Mutations in an antibody Fv designed against a RidA family protein

The target is a RidA family protein: MRFARLWILGSFVAGTLALAQNGAAARPDVQFKNSSDISSPAGYSHAVVVNSGKIVFLSGQVGLDKHGEMVGKDDFHAQVAQVFANLRSALSAAGATPSDLVKLNYYIVGLNHDKLVAIRDVRDQMINKEHPPASTLAGVQTLFREDALIEVEAVAVIP

The starting Fv (heavy and light chains marked H: and L:, target residues unprefixed, each chain numbered sequentially): VH: EVQLVQSGAEVKKPGSSVKVSCKASGGTFSRGLYSWVRQAPGQGLEWMGGIFPILETINYAQKFQGRVTITADESTSTAYMELSSLRSEDTAVYYCAREDGYRSSGPSWGQGTLVTVSS VL: NFMLTQPHSVSESPGKTVTISCTRSSGRIDDEYVYWYQQRPGSAPTTVIYRFNKRPSGVPDRFSGSIDSSSNSASLTISGLKTEDEADYYCQSLDSSTLSYVFGGGTKLTVL

Modelled complex:
Amino acid sequence: MRFARLWILGSFVAGTLALAQNGAAARPDVQFKNSSDISSPAGYSHAVVVNSGKIVFLSGQVGLDKHGEMVGKDDFHAQVAQVFANLRSALSAAGATPSDLVKLNYYIVGLNHDKLVAIRDVRDQMINKEHPPASTLAGVQTLFREDALIEVEAVAVIP
Amino acid sequence: EVQLVQSGAEVKKPGSSVKVSCKASGGTFSRGLYSWVRQAPGQGLEWMGGIFPILETINYAQKFQGRVTITADESTSTAYMELSSLRSEDTAVYYCAREDGYRSSGPSWGQGTLVTVSS
Amino acid sequence: NFMLTQPHSVSESPGKTVTISCTRSSGRIDDEYVYWYQQRPGSAPTTVIYRFNKRPSGVPDRFSGSIDSSSNSASLTISGLKTEDEADYYCQSLDSSTLSYVFGGGTKLTVL
Repeated sequence: MRFARLWILGSFVAGTLALAQNGAAARPDVQFKNSSDISSPAGYSHAVVVNSGKIVFLSGQVGLDKHGEMVGKDDFHAQVAQVFANLRSALSAAGATPSDLVKLNYYIVGLNHDKLVAIRDVRDQMINKEHPPASTLAGVQTLFREDALIEVEAVAVIP
Repeated sequence: EVQLVQSGAEVKKPGSSVKVSCKASGGTFSRGLYSWVRQAPGQGLEWMGGIFPILETINYAQKFQGRVTITADESTSTAYMELSSLRSEDTAVYYCAREDGYRSSGPSWGQGTLVTVSS
Repeated sequence: NFMLTQPHSVSESPGKTVTISCTRSSGRIDDEYVYWYQQRPGSAPTTVIYRFNKRPSGVPDRFSGSIDSSSNSASLTISGLKTEDEADYYCQSLDSSTLSYVFGGGTKLTVL
């Protein structure tokens, strides 16, 4: 007794045919766009256009471990590393990967150049450099816990 | 302290592949940034690529793209580097290096693995 | 793409101070962490400076790292030079455009 996989053939709508011809290239249809009229972006895109797909909103992550304890309470780089690990886990829970990211928002207590270096260091290990998400990064007075130095929220798009 | 122990020296023929292992002890394996660095005889250090298991990210130097595969096995606390289509100029000492993802203590280095490619 | 340029060799007498430069050809030296490694003949590299200017445990405080934004360079300074400091020294930083780490060409330190 053999189990054969049957391919459904001949029932293509225009969008379905485009996906079949180009693998997953049209799915979802997301375009990363930059303008030559403003400064060249580094590590982000000026705009991301989403024409199709499921939108995933990821809650802001802080440097808490799975037991609710702050990682690196006096170490900003350690908090950044934990925030991105938590974001990776939240993406996985939604059936997404970091390459599906289309928007990042960063909120940093006491923003300075050394903190920017730490953020770039961790971000650059995770983001898709060919198609980086749109990004906002800003300093804030405080976050919802006094020991939280960074929070990152995100948006992703999946098929 | 994290200790890195690499697999032993290998002699390979041109066109073959080599897979070098790097077993880590100490620390949390998946929170380590693992790099592979080679050094040809009399030459400097050359970064080949790296893996960050907790973020599930892998990066390869452009020069090695398509020939190098870097992997990690958390169950054995071991990182691997496989280099294919070997040439005589791939004769080198291959190092692994690990820095914890918090970058709290700088990289630790393995002892190195000599790979000799000769007919 | 960028290069890290180091002097090929430097030499100095025991007890003196030596500085090894690491100049970045494009992009800012202070935007990505700089690391310094020591390699004695026949040995694996060891880390002497990480994250610009931090010393791992066990590295003497006579080793220091610094950044000069105006010359777009990093420096490793070794004071109170000892014969055991004779080694090759490499700087390293990230090329953020390719996510590739770049090593300097290395500097041979001779202690005479």

All structures and binding effects here are model predictions, and experiments might show something different.

Is the first candidate, L:D30H+L:D31Y, predicted to strengthen or weaken binding relative to the starting design?

Prediction: It weakens binding greatly. In CDR-L1, L:Asp31 forms a salt bridge with Arg120, while L:Asp30 grazes His113 and Val117. With rings replacing both acids, the model cannot place the binder reliably. Losing the salt bridge is a plausible cause, though the two mutations cannot be judged separately. The starting Fv remains the working design.

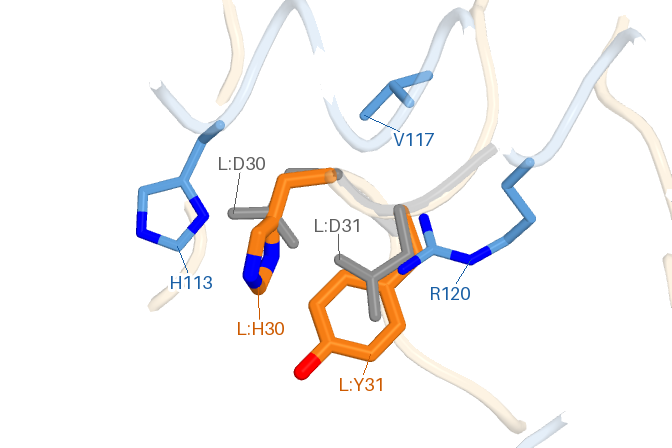
L:D30H+L:D31Y beside His113, Val117 and Arg120, with old side chains in gray, new ones in orange and target residues in blue. Throughout, dashed lines are the polar contacts of just the one model drawn; some don't hold up in repeat predictions, and the text doesn't count them.

Imagine a candidate that differs from the working design only by H:T57D. How would its affinity compare?

Prediction: Its affinity is much lower. H:Thr57 in CDR-H2 makes only slight contact with Gln125, and the aspartate version has no dependable binding pose. So light a contact explains little, although a negative charge may be costly to bury here. Threonine stays.

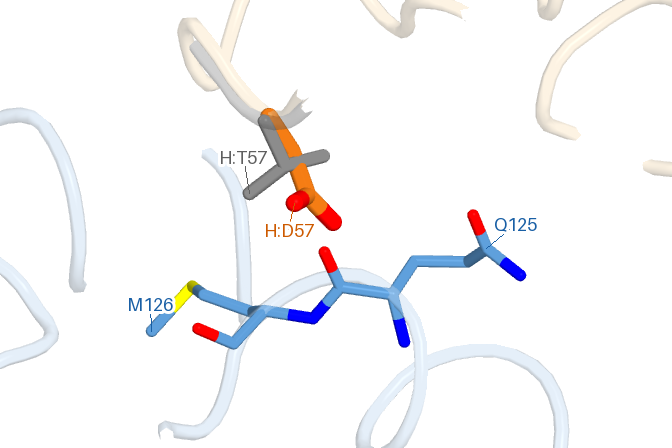
H:T57D laid onto the working design's pose, near Gln125 and Met126.

Does the L:Y33I candidate hold on to the target more tightly?

Prediction: Seemingly not; its grip loosens sharply. L:Tyr33 in CDR-L1 rests against His77, Val117 and Asp121, all in target helices. Isoleucine is shorter and branched, so it probably cannot cover the same surface as a flat ring. The modelled complex becomes uncertain, and the mutation is dropped.

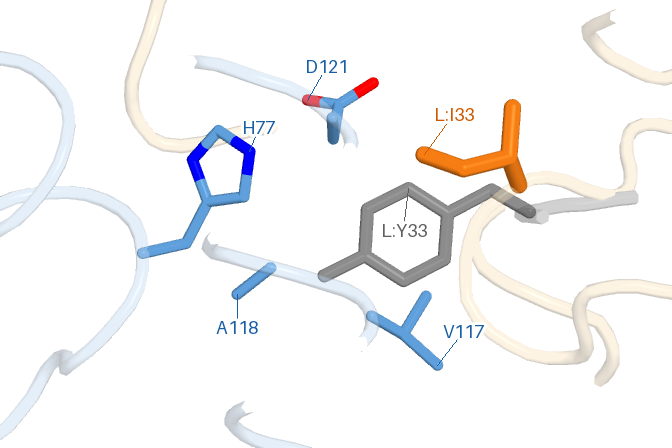
L:Y33I laid onto the working design's pose, with His77, Val117, Ala118 and Asp121.

True or false: compared with the working design, L:F52Y changes binding very little.

Prediction: True. L:Phe52 in CDR-L2 lies against Val117, and tyrosine keeps a lighter contact with the same residue. Either aromatic ring seems adequate for this small nonpolar patch, and the added hydroxyl brings no evident benefit. The working design keeps phenylalanine.

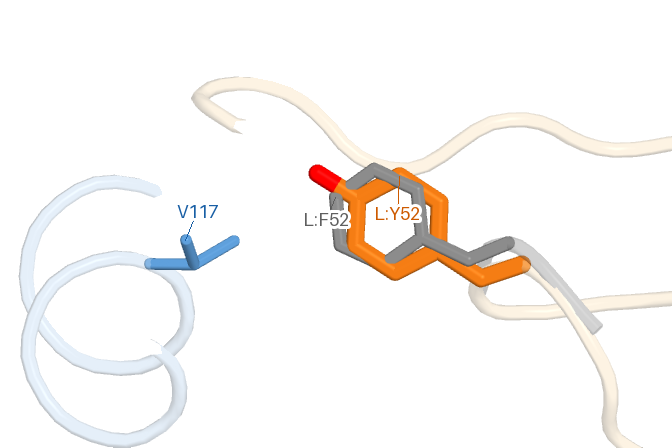
L:F52Y next to Val117.

What is the expected binding outcome of H:R31I?

Prediction: Probably diminished binding. H:Arg31 in CDR-H1 makes a hydrogen bond to Gln82. An isoleucine side chain has no polar group to replace it, which may be why this candidate finds no convincing position on the target. Arginine is retained.

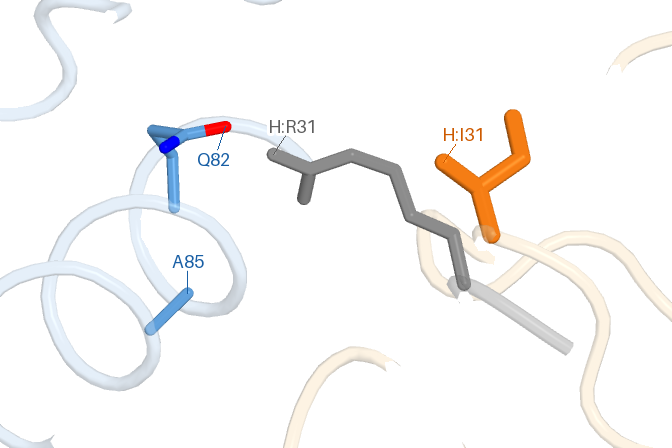
H:R31I near Gln82 and Ala85.

Is L:D30W+L:R51V predicted to strengthen or weaken binding?

Prediction: It weakens binding severely. L:Asp30 skims His113 and Val117, and L:Arg51 in CDR-L2 just reaches Asp75 and His77. After the change, no trustworthy pose emerges. These faint contacts hardly explain so large a loss, which could come from the bulky tryptophan, the missing charges or both. Neither mutation is kept.

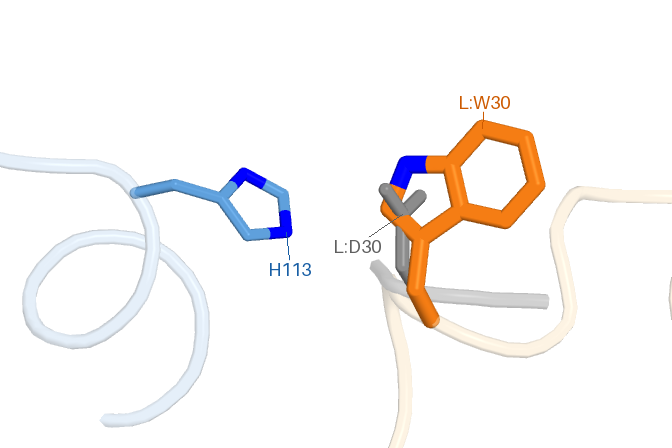
L:D30W beside His113.

Suppose a candidate differs from the working design only by H:L55F+H:Y102F. How would its affinity compare?

Prediction: Its affinity is higher. In CDR-H2, H:Leu55 contacts Ala85 and Met126, whereas H:Phe55 spreads across Phe84, Arg88, Gln125 and Met126. In CDR-H3, H:Phe102 keeps the tyrosine's contacts with Val71, Ala78 and Ala81, but loses a hydrogen bond to Gln82 and a backbone hydrogen bond with His77. Broader packing may outweigh those bonds, though this candidate alone cannot divide the credit. It becomes the working design.

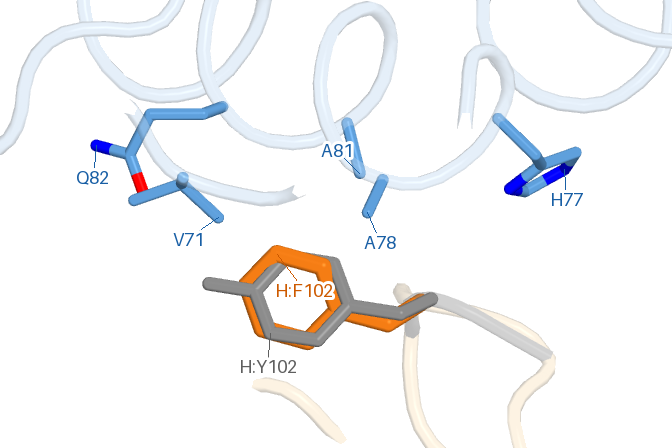
H:Y102F among Val71, His77, Ala78, Ala81 and Gln82.

Does the H:T57L+L:D31S candidate grip the target more tightly?

Prediction: Seemingly not; its hold is far looser. In the working design, H:Thr57 now sits against Gln125 and Met126 and hydrogen-bonds to the Gln125 backbone. L:Asp31 lies along Arg120, making a salt bridge and a backbone hydrogen bond. Leucine lacks the hydroxyl and serine lacks the charge, so either could explain why the model no longer settles on a complex. Both are discarded.

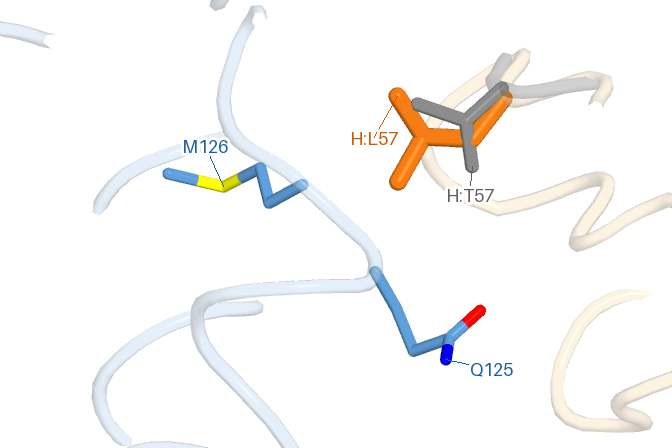
H:T57L laid onto the working design's pose, beside Gln125 and Met126.

True or false: H:L33Y+H:F55E makes little difference to the working design's binding.

Prediction: False; binding deteriorates greatly. H:Leu33 in CDR-H1 only brushes Gln125, but H:Phe55 covers Phe84, Arg88, Gln125 and Met126. Glutamate probably suits the nonpolar part of that patch poorly, even with Arg88 nearby, and the tyrosine may add crowding. With no reliable pose and two simultaneous mutations, the cause stays open. The pair is set aside.

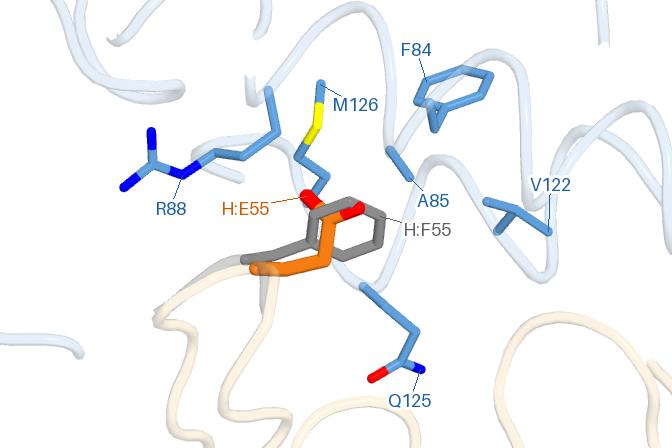
H:F55E laid onto the working design's pose, facing Phe84, Arg88, Gln125 and Met126.

What is L:L94Y expected to do to binding?

Prediction: Probably improve it. L:Leu94 in CDR-L3 scarcely reaches Asp124, while tyrosine settles against it as the pose shifts. A longer side chain with a polar tip plausibly suits this acidic neighbor better than leucine does. The mutation joins the working design.

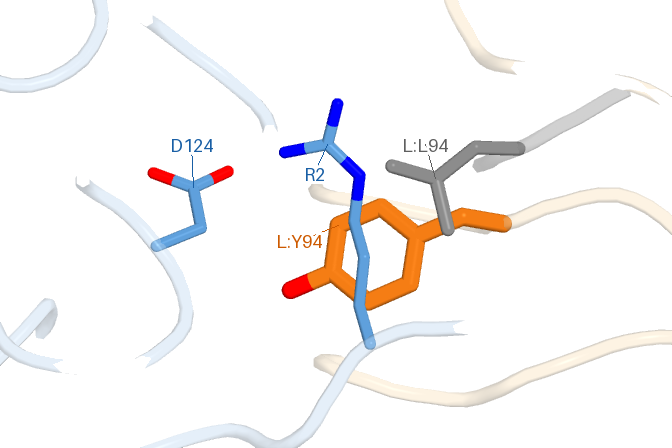
L:L94Y with Arg2 and Asp124.

Is the H:N59Q candidate predicted to strengthen or weaken binding?

Prediction: Neither; binding stays about the same. H:Asn59 in CDR-H2 has no consistent target contact. The longer glutamine hydrogen-bonds to the backbone of Asp124 in a shifted pose, but that bond may only repay the cost of taking both groups out of water. Asparagine stays.

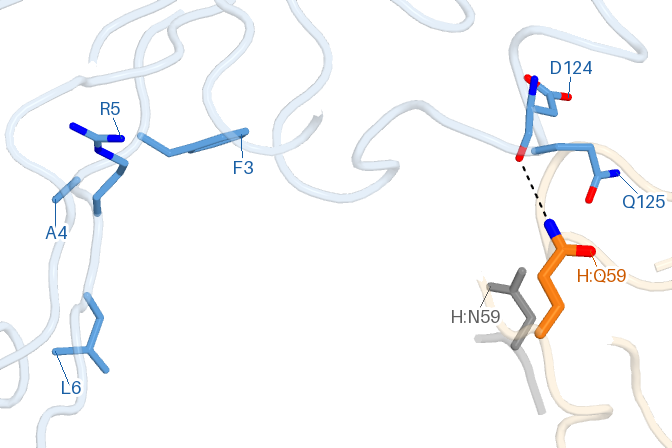
H:N59Q with Asp124, Gln125 and the target's Phe3 to Leu6 stretch.

Imagine the working design with H:R31L as its only change. How would its affinity compare?

Prediction: Its affinity is much lower. H:Arg31 now only grazes Gln82 and Ala85, so its contacts do not explain the size of the loss, and the leucine version cannot be placed with confidence. Together with the isoleucine result, this suggests that the position prefers a long polar or charged side chain to an aliphatic one. Arginine is again retained.

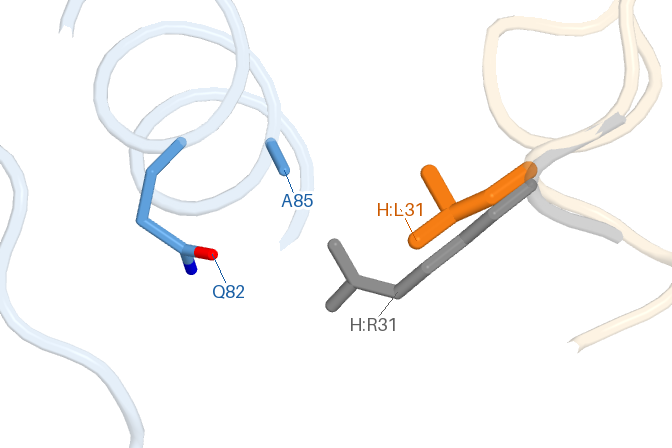
H:R31L laid onto the working design's pose, near Gln82 and Ala85.

Does the L:Y33F candidate hold the target more firmly?

Prediction: Seemingly not; its grip loosens. Phenylalanine meets His77, Val117 and Asp121 just as tyrosine does, while the pose shifts and L:Asp31 gains a hydrogen bond to His113. These contacts do not account for the decline. The hydroxyl may suit the partly polar surroundings, and isoleucine lacks it too. The working design keeps tyrosine.

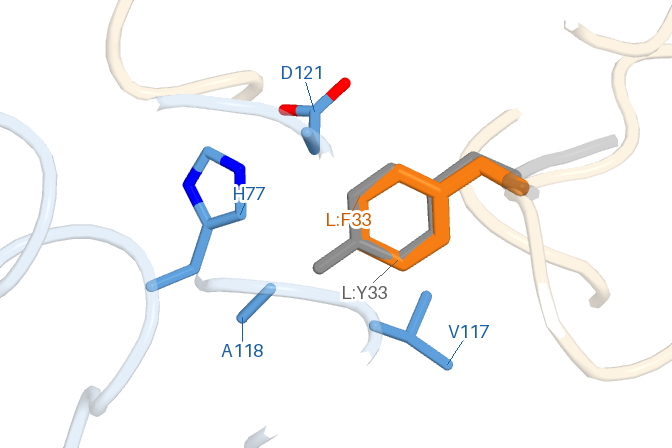
L:Y33F against His77, Val117, Ala118 and Asp121.

True or false: compared with the working design, L:Y35V changes binding very little.

Prediction: False; binding deteriorates sharply. Neither residue at this CDR-L1 position has a lasting target contact, yet the pose moves. L:Asp31 loses its salt bridge with Arg120, and L:Tyr33 comes away from His77 and Asp121. New contacts, from H:Ile54 to Ala85 and from H:Phe102 to Phe84 and Val122, apparently fail to compensate. L:Tyr35 may brace the binding loops from within the antibody, and it stays.

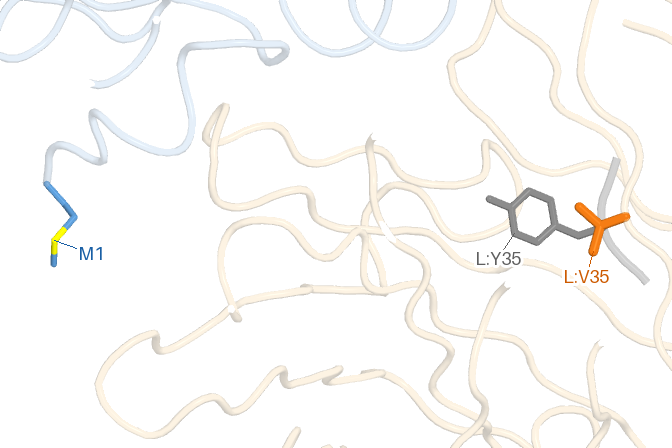
L:Y35V, shown with the target's Met1.

What is the expected binding outcome of H:E56D?

Prediction: Probably unchanged binding. Both acids at this CDR-H2 position form a salt bridge with Arg88, suggesting that charge matters more than length. Elsewhere, the bridge between L:Asp31 and Arg120 disappears without a clear penalty, so its loss alone may not explain the earlier declines. Glutamate is kept.

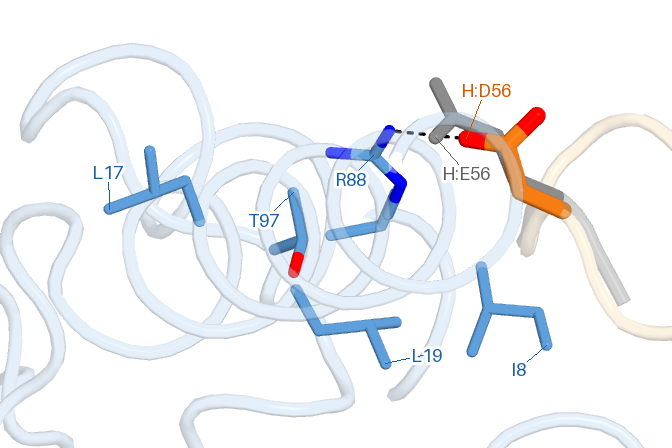
H:E56D with Arg88 and the target's Ile8, Leu17, Leu19 and Thr97.

Is H:F55L predicted to strengthen or weaken binding?

Prediction: It weakens binding. Leucine still meets Arg88, Gln125 and Met126 but misses Phe84. As the pose shifts, H:Glu56 loses its salt bridge with Arg88 and H:Thr57 its bond to the Gln125 backbone, although L:Asp31 gains a hydrogen bond to His113. This reversal isolates one half of H:L55F+H:Y102F and supports a contribution from H:Phe55 itself, perhaps by seating CDR-H2 against the helices. Phenylalanine stays.

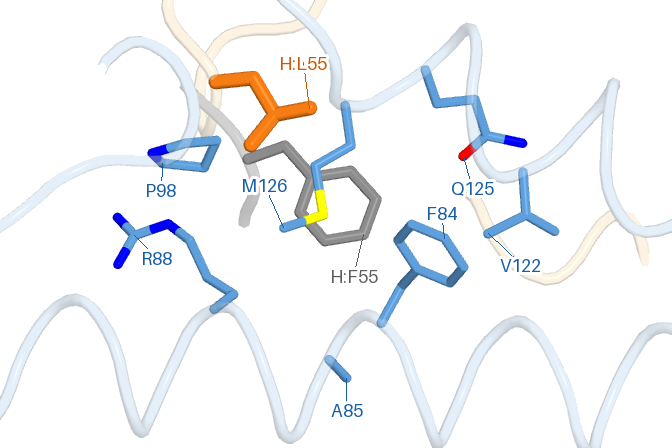
H:F55L among Phe84, Ala85, Arg88, Val122, Gln125 and Met126.

Picture a candidate that differs from the working design only by H:G101Y. How would its affinity compare?

Prediction: Its affinity is much higher. H:Gly101 in CDR-H3 has only glancing contact with His77 and Ala81. Tyrosine nestles against His77, Asp121, Val122 and Gln125, with a hydrogen bond to Asp121 and a backbone hydrogen bond with His77. The pose adjusts, H:Ser104 gains a hydrogen bond to Asp75, and L:Tyr33 reaches Ala118. The ring probably fills space that glycine leaves empty between the binder and the helices. This candidate becomes the working design.

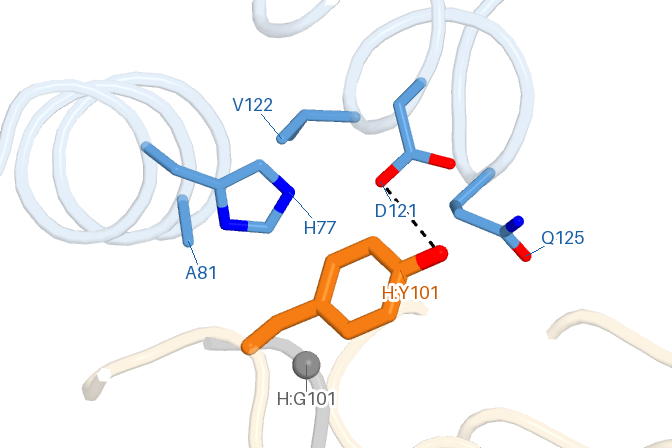
H:G101Y with His77, Ala81, Asp121, Val122 and Gln125.

The best design overall carries H:L55F+H:G101Y+H:Y102F+L:L94Y. Its interface is modelled with confidence, and it is predicted to bind far better than the starting Fv.

Its sequence: VH: EVQLVQSGAEVKKPGSSVKVSCKASGGTFSRGLYSWVRQAPGQGLEWMGGIFPIFETINYAQKFQGRVTITADESTSTAYMELSSLRSEDTAVYYCAREDYFRSSGPSWGQGTLVTVSS VL: NFMLTQPHSVSESPGKTVTISCTRSSGRIDDEYVYWYQQRPGSAPTTVIYRFNKRPSGVPDRFSGSIDSSSNSASLTISGLKTEDEADYYCQSYDSSTLSYVFGGGTKLTVL

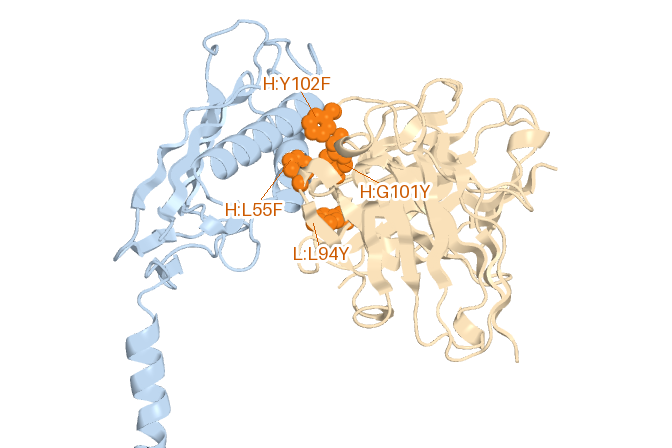
The whole final complex, with the target in pale blue, the binder in pale orange and side chains that differ from the start as orange spheres.

Against this target, the predictions favor aromatic side chains laid across the helical surface. H:Phe55 covers the patch around Phe84 and Met126, and H:Phe102 lies over Val71, Ala81, Gln82 and Ala85, although its advantage over tyrosine is untested. Tyrosine is favored where the surface includes an acid: H:Tyr101 and L:Tyr33 beside Asp121, and L:Tyr94 hydrogen-bonded to Asp124. At L:Phe52, next to Val117, either ring serves.

Around these rings, the predictions favor polar partners: H:Glu56 or an aspartate facing Arg88, H:Thr57 at the Gln125 backbone and, less certainly, L:Asp31 facing Arg120. They argue against shrinking H:Phe55, removing the hydroxyl or ring of L:Tyr33, and putting an acid in place of H:Thr57. They also disfavor aliphatic replacements for H:Arg31 and L:Tyr35, which appear to matter despite little or no direct contact with the target.